Mutations in a nanobody against a Bacteroidaceae DUF1735 protein

The surface that the nanobody covers on its target, a DUF1735 domain-containing protein from Bacteroidaceae, consists of β-strands and the loops beside them. The strands present aromatic side chains, while the loops offer small polar groups and exposed backbone. All structures and binding outcomes described here are computational predictions, and none comes from an experiment.

Target sequence: MKNFKVITYIILMIAFSFSFSSCEKHDDIHYHSDCDIISIMVRANSPEDGTTYDGVISENGNITFELPAKVKLSELYITANLPVAAFAYPSLTGAKDLSTPFKLTIVAGDGTQKEYTLIAKHPNN

Starting nanobody sequence: EVQLVESGGGLVQTGDSLRLSCAASGSLTSKYTMAWFRQAPGKQRELVARVDDDGDISYADFAKVRFTISRDTAKQTVYLQMSSLRPEDTAVYYCAVVDDNRLYWGQGTQVTVSS

The predicted pose of the binder on its target:
Amino acid sequence: MKNFKVITYIILMIAFSFSFSSCEKHDDIHYHSDCDIISIMVRANSPEDGTTYDGVISENGNITFELPAKVKLSELYITANLPVAAFAYPSLTGAKDLSTPFKLTIVAGDGTQKEYTLIAKHPNN
Amino acid sequence: EVQLVESGGGLVQTGDSLRLSCAASGSLTSKYTMAWFRQAPGKQRELVARVDDDGDISYADFAKVRFTISRDTAKQTVYLQMSSLRPEDTAVYYCAVVDDNRLYWGQGTQVTVSS
Repeated sequence: MKNFKVITYIILMIAFSFSFSSCEKHDDIHYHSDCDIISIMVRANSPEDGTTYDGVISENGNITFELPAKVKLSELYITANLPVAAFAYPSLTGAKDLSTPFKLTIVAGDGTQKEYTLIAKHPNN
Repeated sequence: EVQLVESGGGLVQTGDSLRLSCAASGSLTSKYTMAWFRQAPGKQRELVARVDDDGDISYADFAKVRFTISRDTAKQTVYLQMSSLRPEDTAVYYCAVVDDNRLYWGQGTQVTVSS
């Protein structure tokens, strides 16, 4: 007896695999409209302390930095890894004051925009 | 309200130069970014060049050699000097301003480069 059902399952598995492969092909990449921050960190203002602190990016656009109590929130240096052709407003050059929430707008290469709020805080106590 | 008016577009030949201007009317803060974008027929809009709110300048790869962006802050005006124009540069060129985390667009000016 021919195993027609087994051949059918193999064909479906192959077609499913092709679907996955097709989903990963990105010849027309979306970087022109991509505003998603890839990674972001801050560095303290002390030249003796090169420690960086990663931001936790939430789906609502809040980015939280938890910093030791010794770190001054009013003088932080921000580095962001952005999609190709995207840029930040305001410019991230120089020290920034994150003692209050800091608004950051990312403009993609096609002009699409996304707003983030940077929130730096010390642990409780 | 901020309004942007582009000028300087037109029909030119391959190898020609053009200077685009964009004047912003209305009140801007002291910290604004000005940029040029372009959109060719059937293509996505793309950044050409920008001058950031701190004065730093950046170009798309295709623009680095042939285009120069500059700004007159007293007039709230941005310029794009385009040299050695090619048919591939045919597009609507848009001025953009980012001020107080808001993005403003001009209506665009057509640049057409014939062979």

Residues are numbered sequentially along each chain, not by an antibody scheme, and every mutation is in the binder. In the starting model, CDR3 lies against the target's strands around Y89, CDR2 meets its P90–T93 loop, and the framework covers its G109–G111 loop.

1. With K31->D in CDR1 and V98->I in CDR3, predicted affinity falls sharply. Binder K31 originally hydrogen-bonds to target Y89 through its backbone, and V98 rests against target F87 and Y89. The mutant has no reliable pose, so the effects of charge reversal and added bulk cannot be separated.

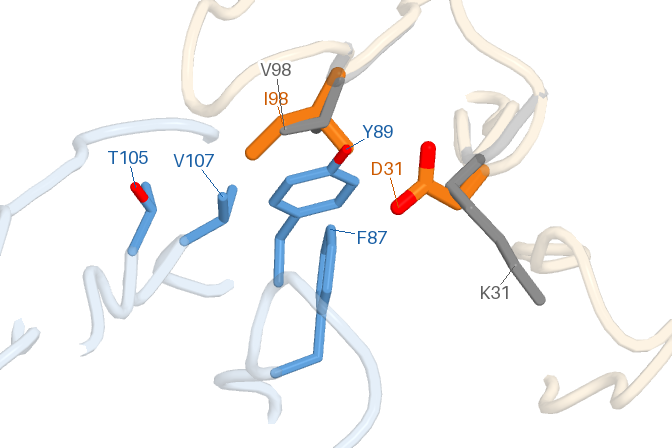
V98->I and K31->D overlaid on the earlier pose near target F87 and Y89, with old side chains gray, new ones orange and target residues blue. Throughout, dashed lines are the polar contacts of just the one model drawn; the text counts only contacts that most of the models share.

2. Together, D53->F in CDR2 and V98->W are predicted to weaken binding greatly. Binder D53 lies along target Y89, P90 and S91 and hydrogen-bonds to the S91 backbone. Phenylalanine cannot make that side-chain bond, and tryptophan may crowd the aromatic pair beside valine, but no dependable complex emerges to show either effect.

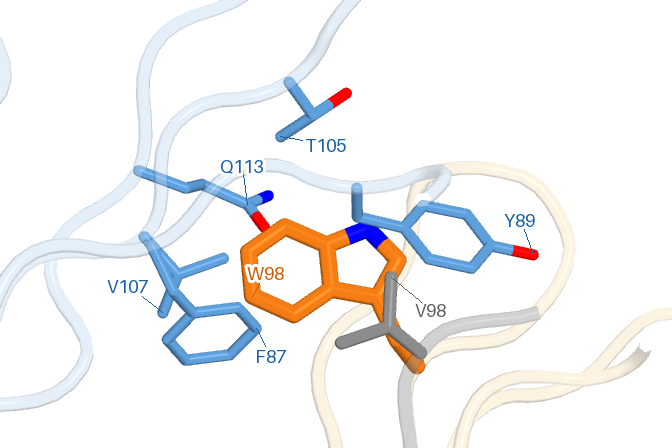
V98->W with target F87, Y89, T105, V107 and Q113.

3. For D100->E with L103->A, both in CDR3, the verdict is a large predicted loss. Binder D100 bonds to target Y89 through its backbone, and L103 leans on target Q113. One side chain lengthens while the other sheds most of its nonpolar surface, and the resulting placement is uncertain.

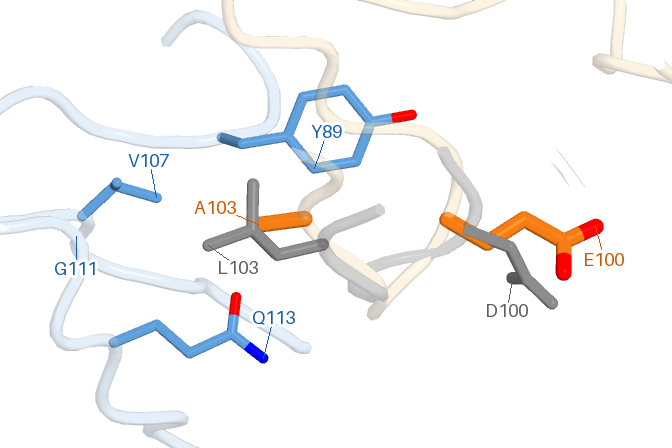
L103->A and D100->E with target Y89, V107, G111 and Q113.

4. Modelled affinity after N101->Y and L103->S in CDR3 is much reduced. Binder N101 sits against target Y89, K103 and T105 and hydrogen-bonds to the threonine. Tyrosine may overreach that partner, and serine offers target Q113 little to pack against, although the mutant cannot be positioned well enough to tell.

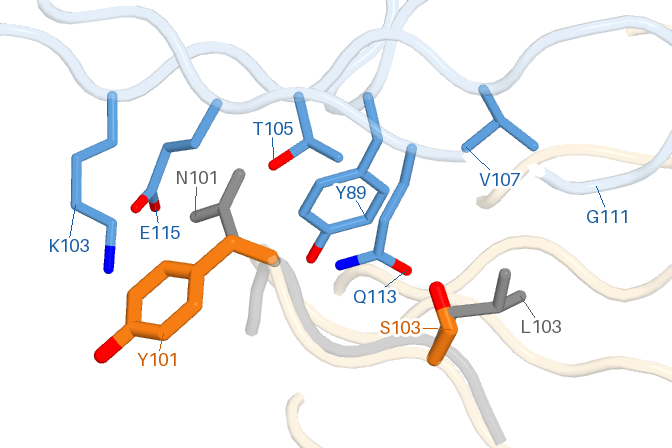
N101->Y and L103->S overlaid on the earlier pose near target Y89, K103, T105 and Q113.

5. On its own, N101->W is expected to weaken binding substantially. The tryptophan still touches target Y89 and K103, but both the packing and the hydrogen bond with target T105 disappear. A large ring apparently cannot compensate for a well-placed polar group here.

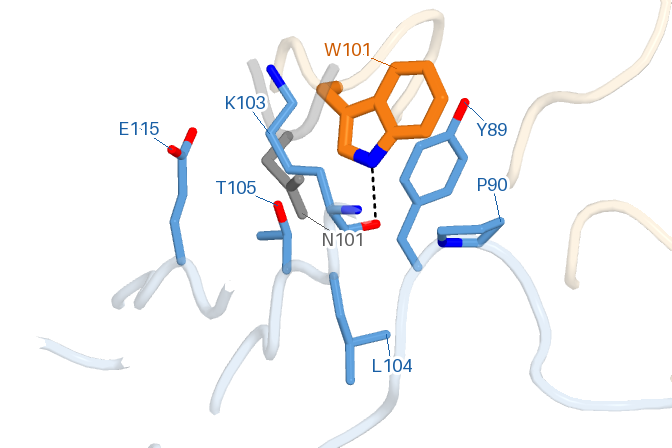
N101->W with target Y89, K103 and T105.

6. Combining R50->D in CDR2 with D100->Y brings a large computed loss. The long side chain of binder R50 lies on target F87, a ring that a short, negative aspartate would cover poorly. Tyrosine also adds bulk where the binder backbone meets target Y89. With no convincing pose, either change could be responsible.

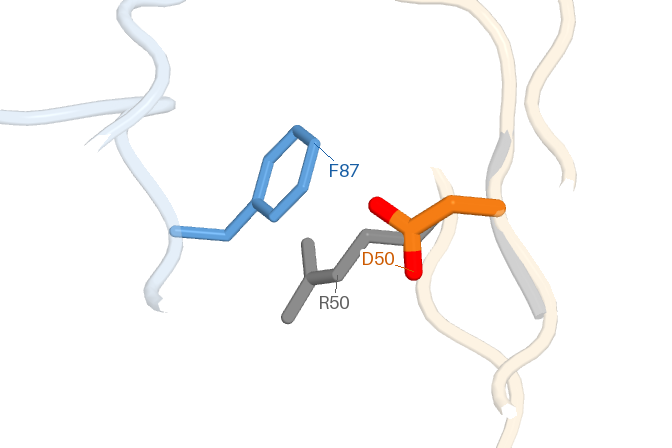
R50->D overlaid on the earlier pose beside target F87.

7. Predicted affinity after D53->N alone drops steeply, and the mutant has no well-defined binding position. Asparagine preserves the size of aspartate but trades an oxygen acceptor for a donor and removes the charge. This suggests that the bond to the backbone of target S91, or the shape of CDR2, depends on the carboxylate.

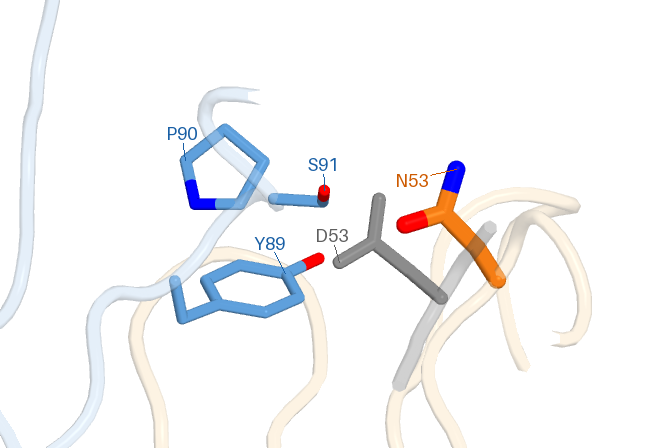
D53->N with target Y89, P90 and S91.

8. The CDR3 pair D99->I and L103->F is predicted to weaken binding markedly. Binder D99 only grazes target Y89, while L103 contacts target Q113. Both replacements are hydrophobic, yet they yield no trustworthy complex, and the original contacts do not explain why.

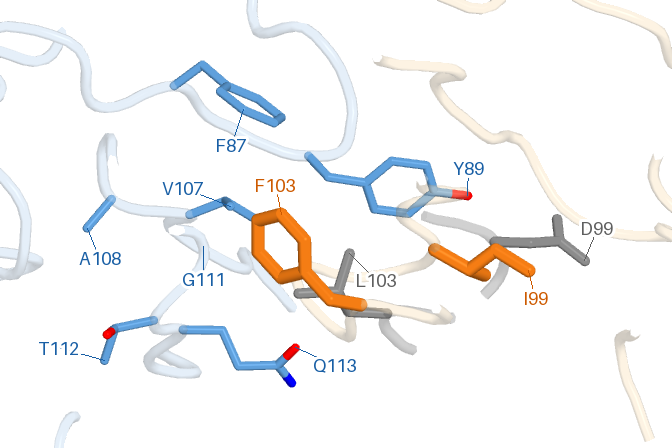
L103->F and D99->I overlaid on the earlier pose near target Y89, G111 and Q113.

9. The verdict on N101->D is a large predicted loss, with the docking left unresolved. Aspartate matches asparagine in size but cannot donate a side-chain hydrogen bond to target T105. Its charge may also be unwelcome near target E115, despite the neighbouring target K103.

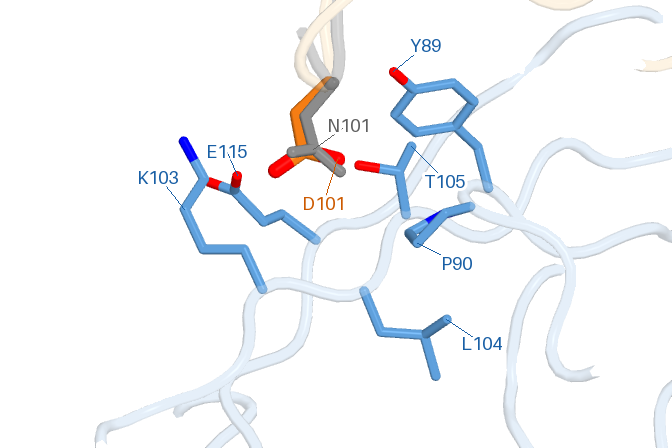
N101->D overlaid on the earlier pose near target K103, T105 and E115.

10. Computed affinity after V98->F is far lower, and no credible pose remains. Valine fits against target F87 and Y89, and a third ring may not have room there. Isoleucine and tryptophan at this position fit the same reading, although each came with a second mutation.

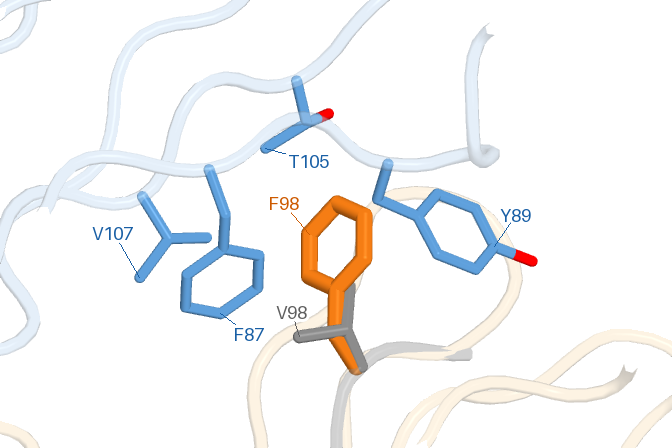
V98->F overlaid on the earlier pose near target F87 and Y89.

11. The mutation D100->N is predicted to strengthen binding, and it is carried forward in the best design so far. The backbone hydrogen bond to target Y89 persists. Elsewhere, binder D52 in CDR2 comes to rest on target S91, while framework Q44 loses its hydrogen bond to target H32. Removing a charge without adding bulk may help CDR3 settle, but the unchanged local contact does not explain the gain.

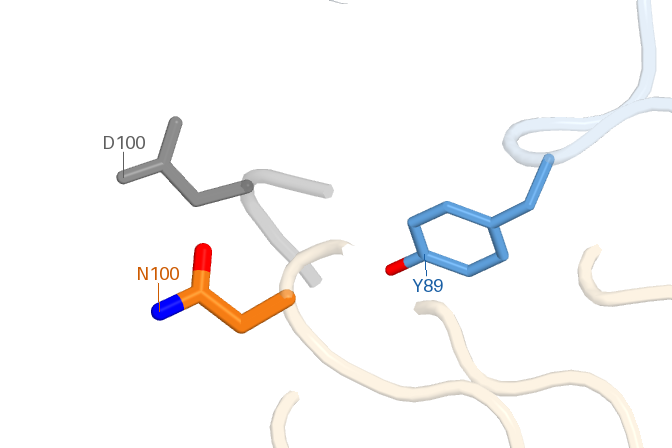
D100->N beside target Y89.

12. Applied to this new design, D52->S with N100->Y gives a large modelled loss. Serine shortens the side chain that meets target S91, and tyrosine enlarges the residue whose backbone binds target Y89. The complex is too uncertain to assign new contacts.

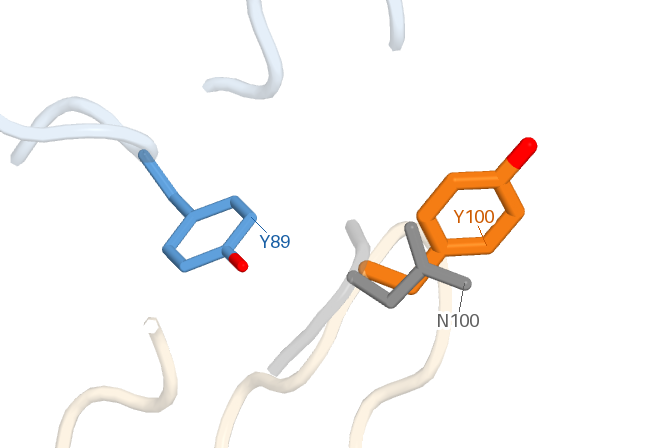
N100->Y beside target Y89.

13. Predicted affinity after D52->S alone is also greatly reduced. The serine hardly reaches target S91, and neighbouring binder D53 loses both its packing on target P90 and its bond to the S91 backbone. Even framework R45 releases the backbone of target D110. D52 may therefore help to position CDR2, and its replacement could by itself account for the previous result.

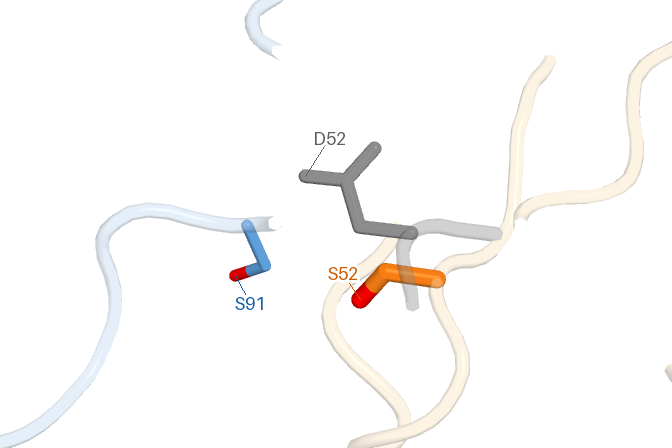
D52->S beside target S91, with the earlier binder laid onto the new pose.

14. Introducing D54->N in CDR2 with N101->E is expected to weaken binding severely. Binder D54 hydrogen-bonds to target S91 and T93, whose hydroxyls suit a carboxylate. Glutamate, like aspartate before it, places a negative group with no donor beside target T105. Neither change can be followed in a reliable pose.

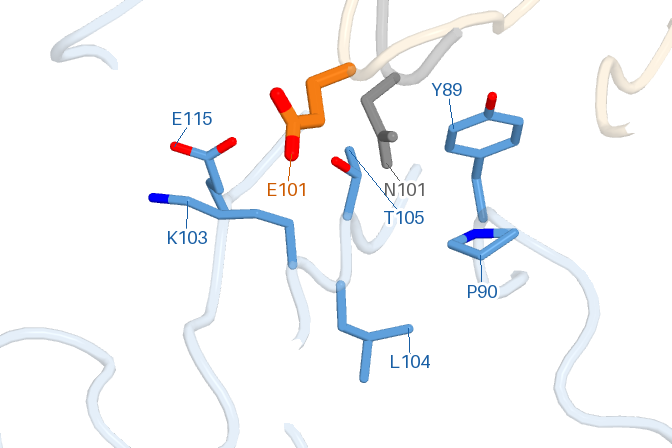
N101->E with target Y89, K103, T105 and E115.

15. For D53->T with L103->F, the result is a large predicted loss and an uncertain placement. Threonine removes the carboxylate facing the backbone of target S91, while phenylalanine brings a rigid ring toward target Q113. The outcome agrees with a need for aspartate at binder position 53 but does not isolate it.

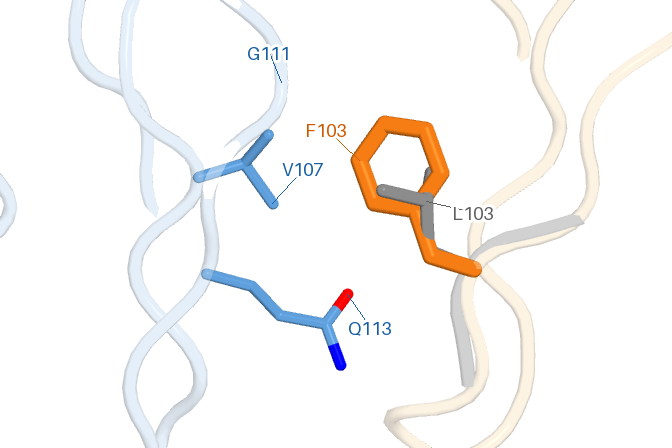
L103->F overlaid on the earlier pose near target V107, G111 and Q113.

16. Modelled affinity after D54->N and N101->L falls far below that of the best design so far. Binder N54 keeps the hydrogen bond to target S91 but loses the packing there and the bond to target T93. Leucine still rests on target Y89 and K103 but cannot bond to T105. A new contact between binder T33 and target F87 seems insufficient to offset these polar losses.

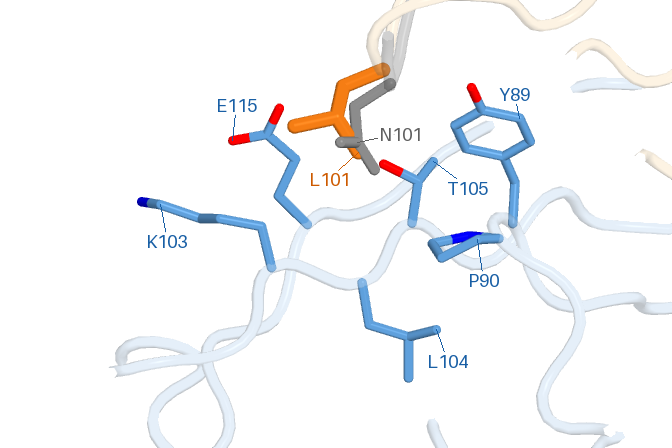
N101->L with target Y89, K103 and T105.

17. Together, S58->G in CDR2 and N101->H are predicted to strengthen binding, and both are retained. Binder position 58 makes no stable target contact before or after, and binder D52 no longer packs on target S91. Histidine preserves the packing on target Y89 and K103 and the hydrogen bond to T105, plausibly because its compact ring can both lie flat and donate a bond. Neither mutation is tested alone, so the gain belongs to the pair.

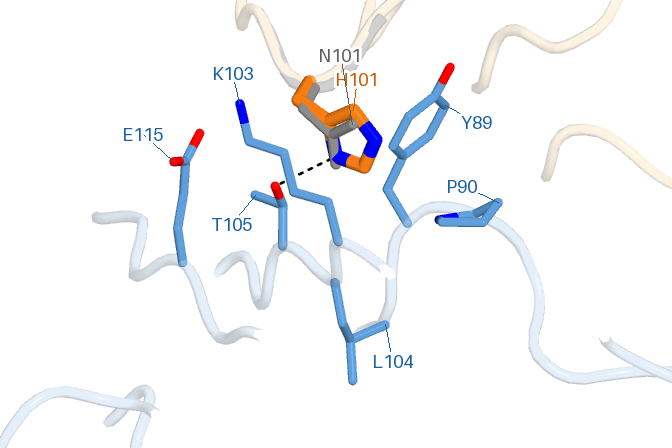
N101->H with target Y89, K103 and T105.

The best design overall carries S58->G, D100->N and N101->H. It is predicted to bind far better than the starting nanobody, and its interface is modelled with confidence.

Final nanobody sequence: EVQLVESGGGLVQTGDSLRLSCAASGSLTSKYTMAWFRQAPGKQRELVARVDDDGDIGYADFAKVRFTISRDTAKQTVYLQMSSLRPEDTAVYYCAVVDNHRLYWGQGTQVTVSS

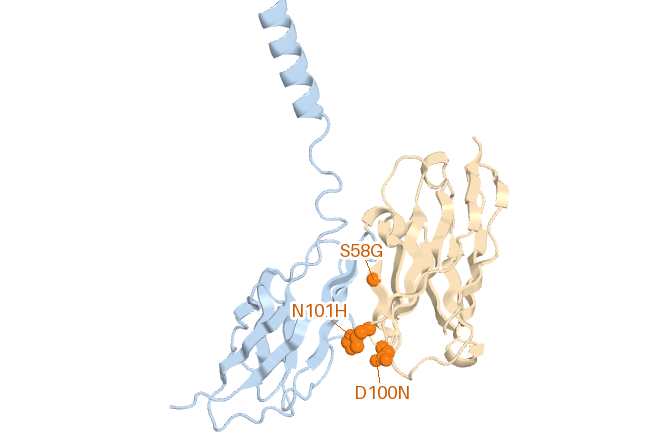
The final complex, with the target pale blue, the binder pale orange and the side chains that differ from the start as orange spheres.

Against this target, the predictions favor close-fitting side chains and preserved hydrogen bonds. Target F87 and Y89 form the centre of the site, with binder T33, L47 and R50 on the first ring and a compact V98 against both. Y89 also bonds to the binder backbone at positions 31 and 100, and neutral asparagine is preferred to aspartate at 100. Binder position 101 appears to need a modest polar side chain, histidine or asparagine, that packs on target Y89 and K103 while bonding to T105.

The target's P90–T93 loop is best served in these models by aspartates. Binder D53 and D54 bond to it, D56 also reaches T93 in the final model, and D52 probably supports them. At the target's G109–G111 loop, binder F37, L47, L103 and W105 provide hydrophobic cover, while R45 and L47 bond to the target backbone, although none of these positions is tested alone. The predictions argue against added bulk at binder position 98, acidic or bulky hydrophobic residues at 101, and removal of the carboxylates at 52 and 53, and less certainly at 54.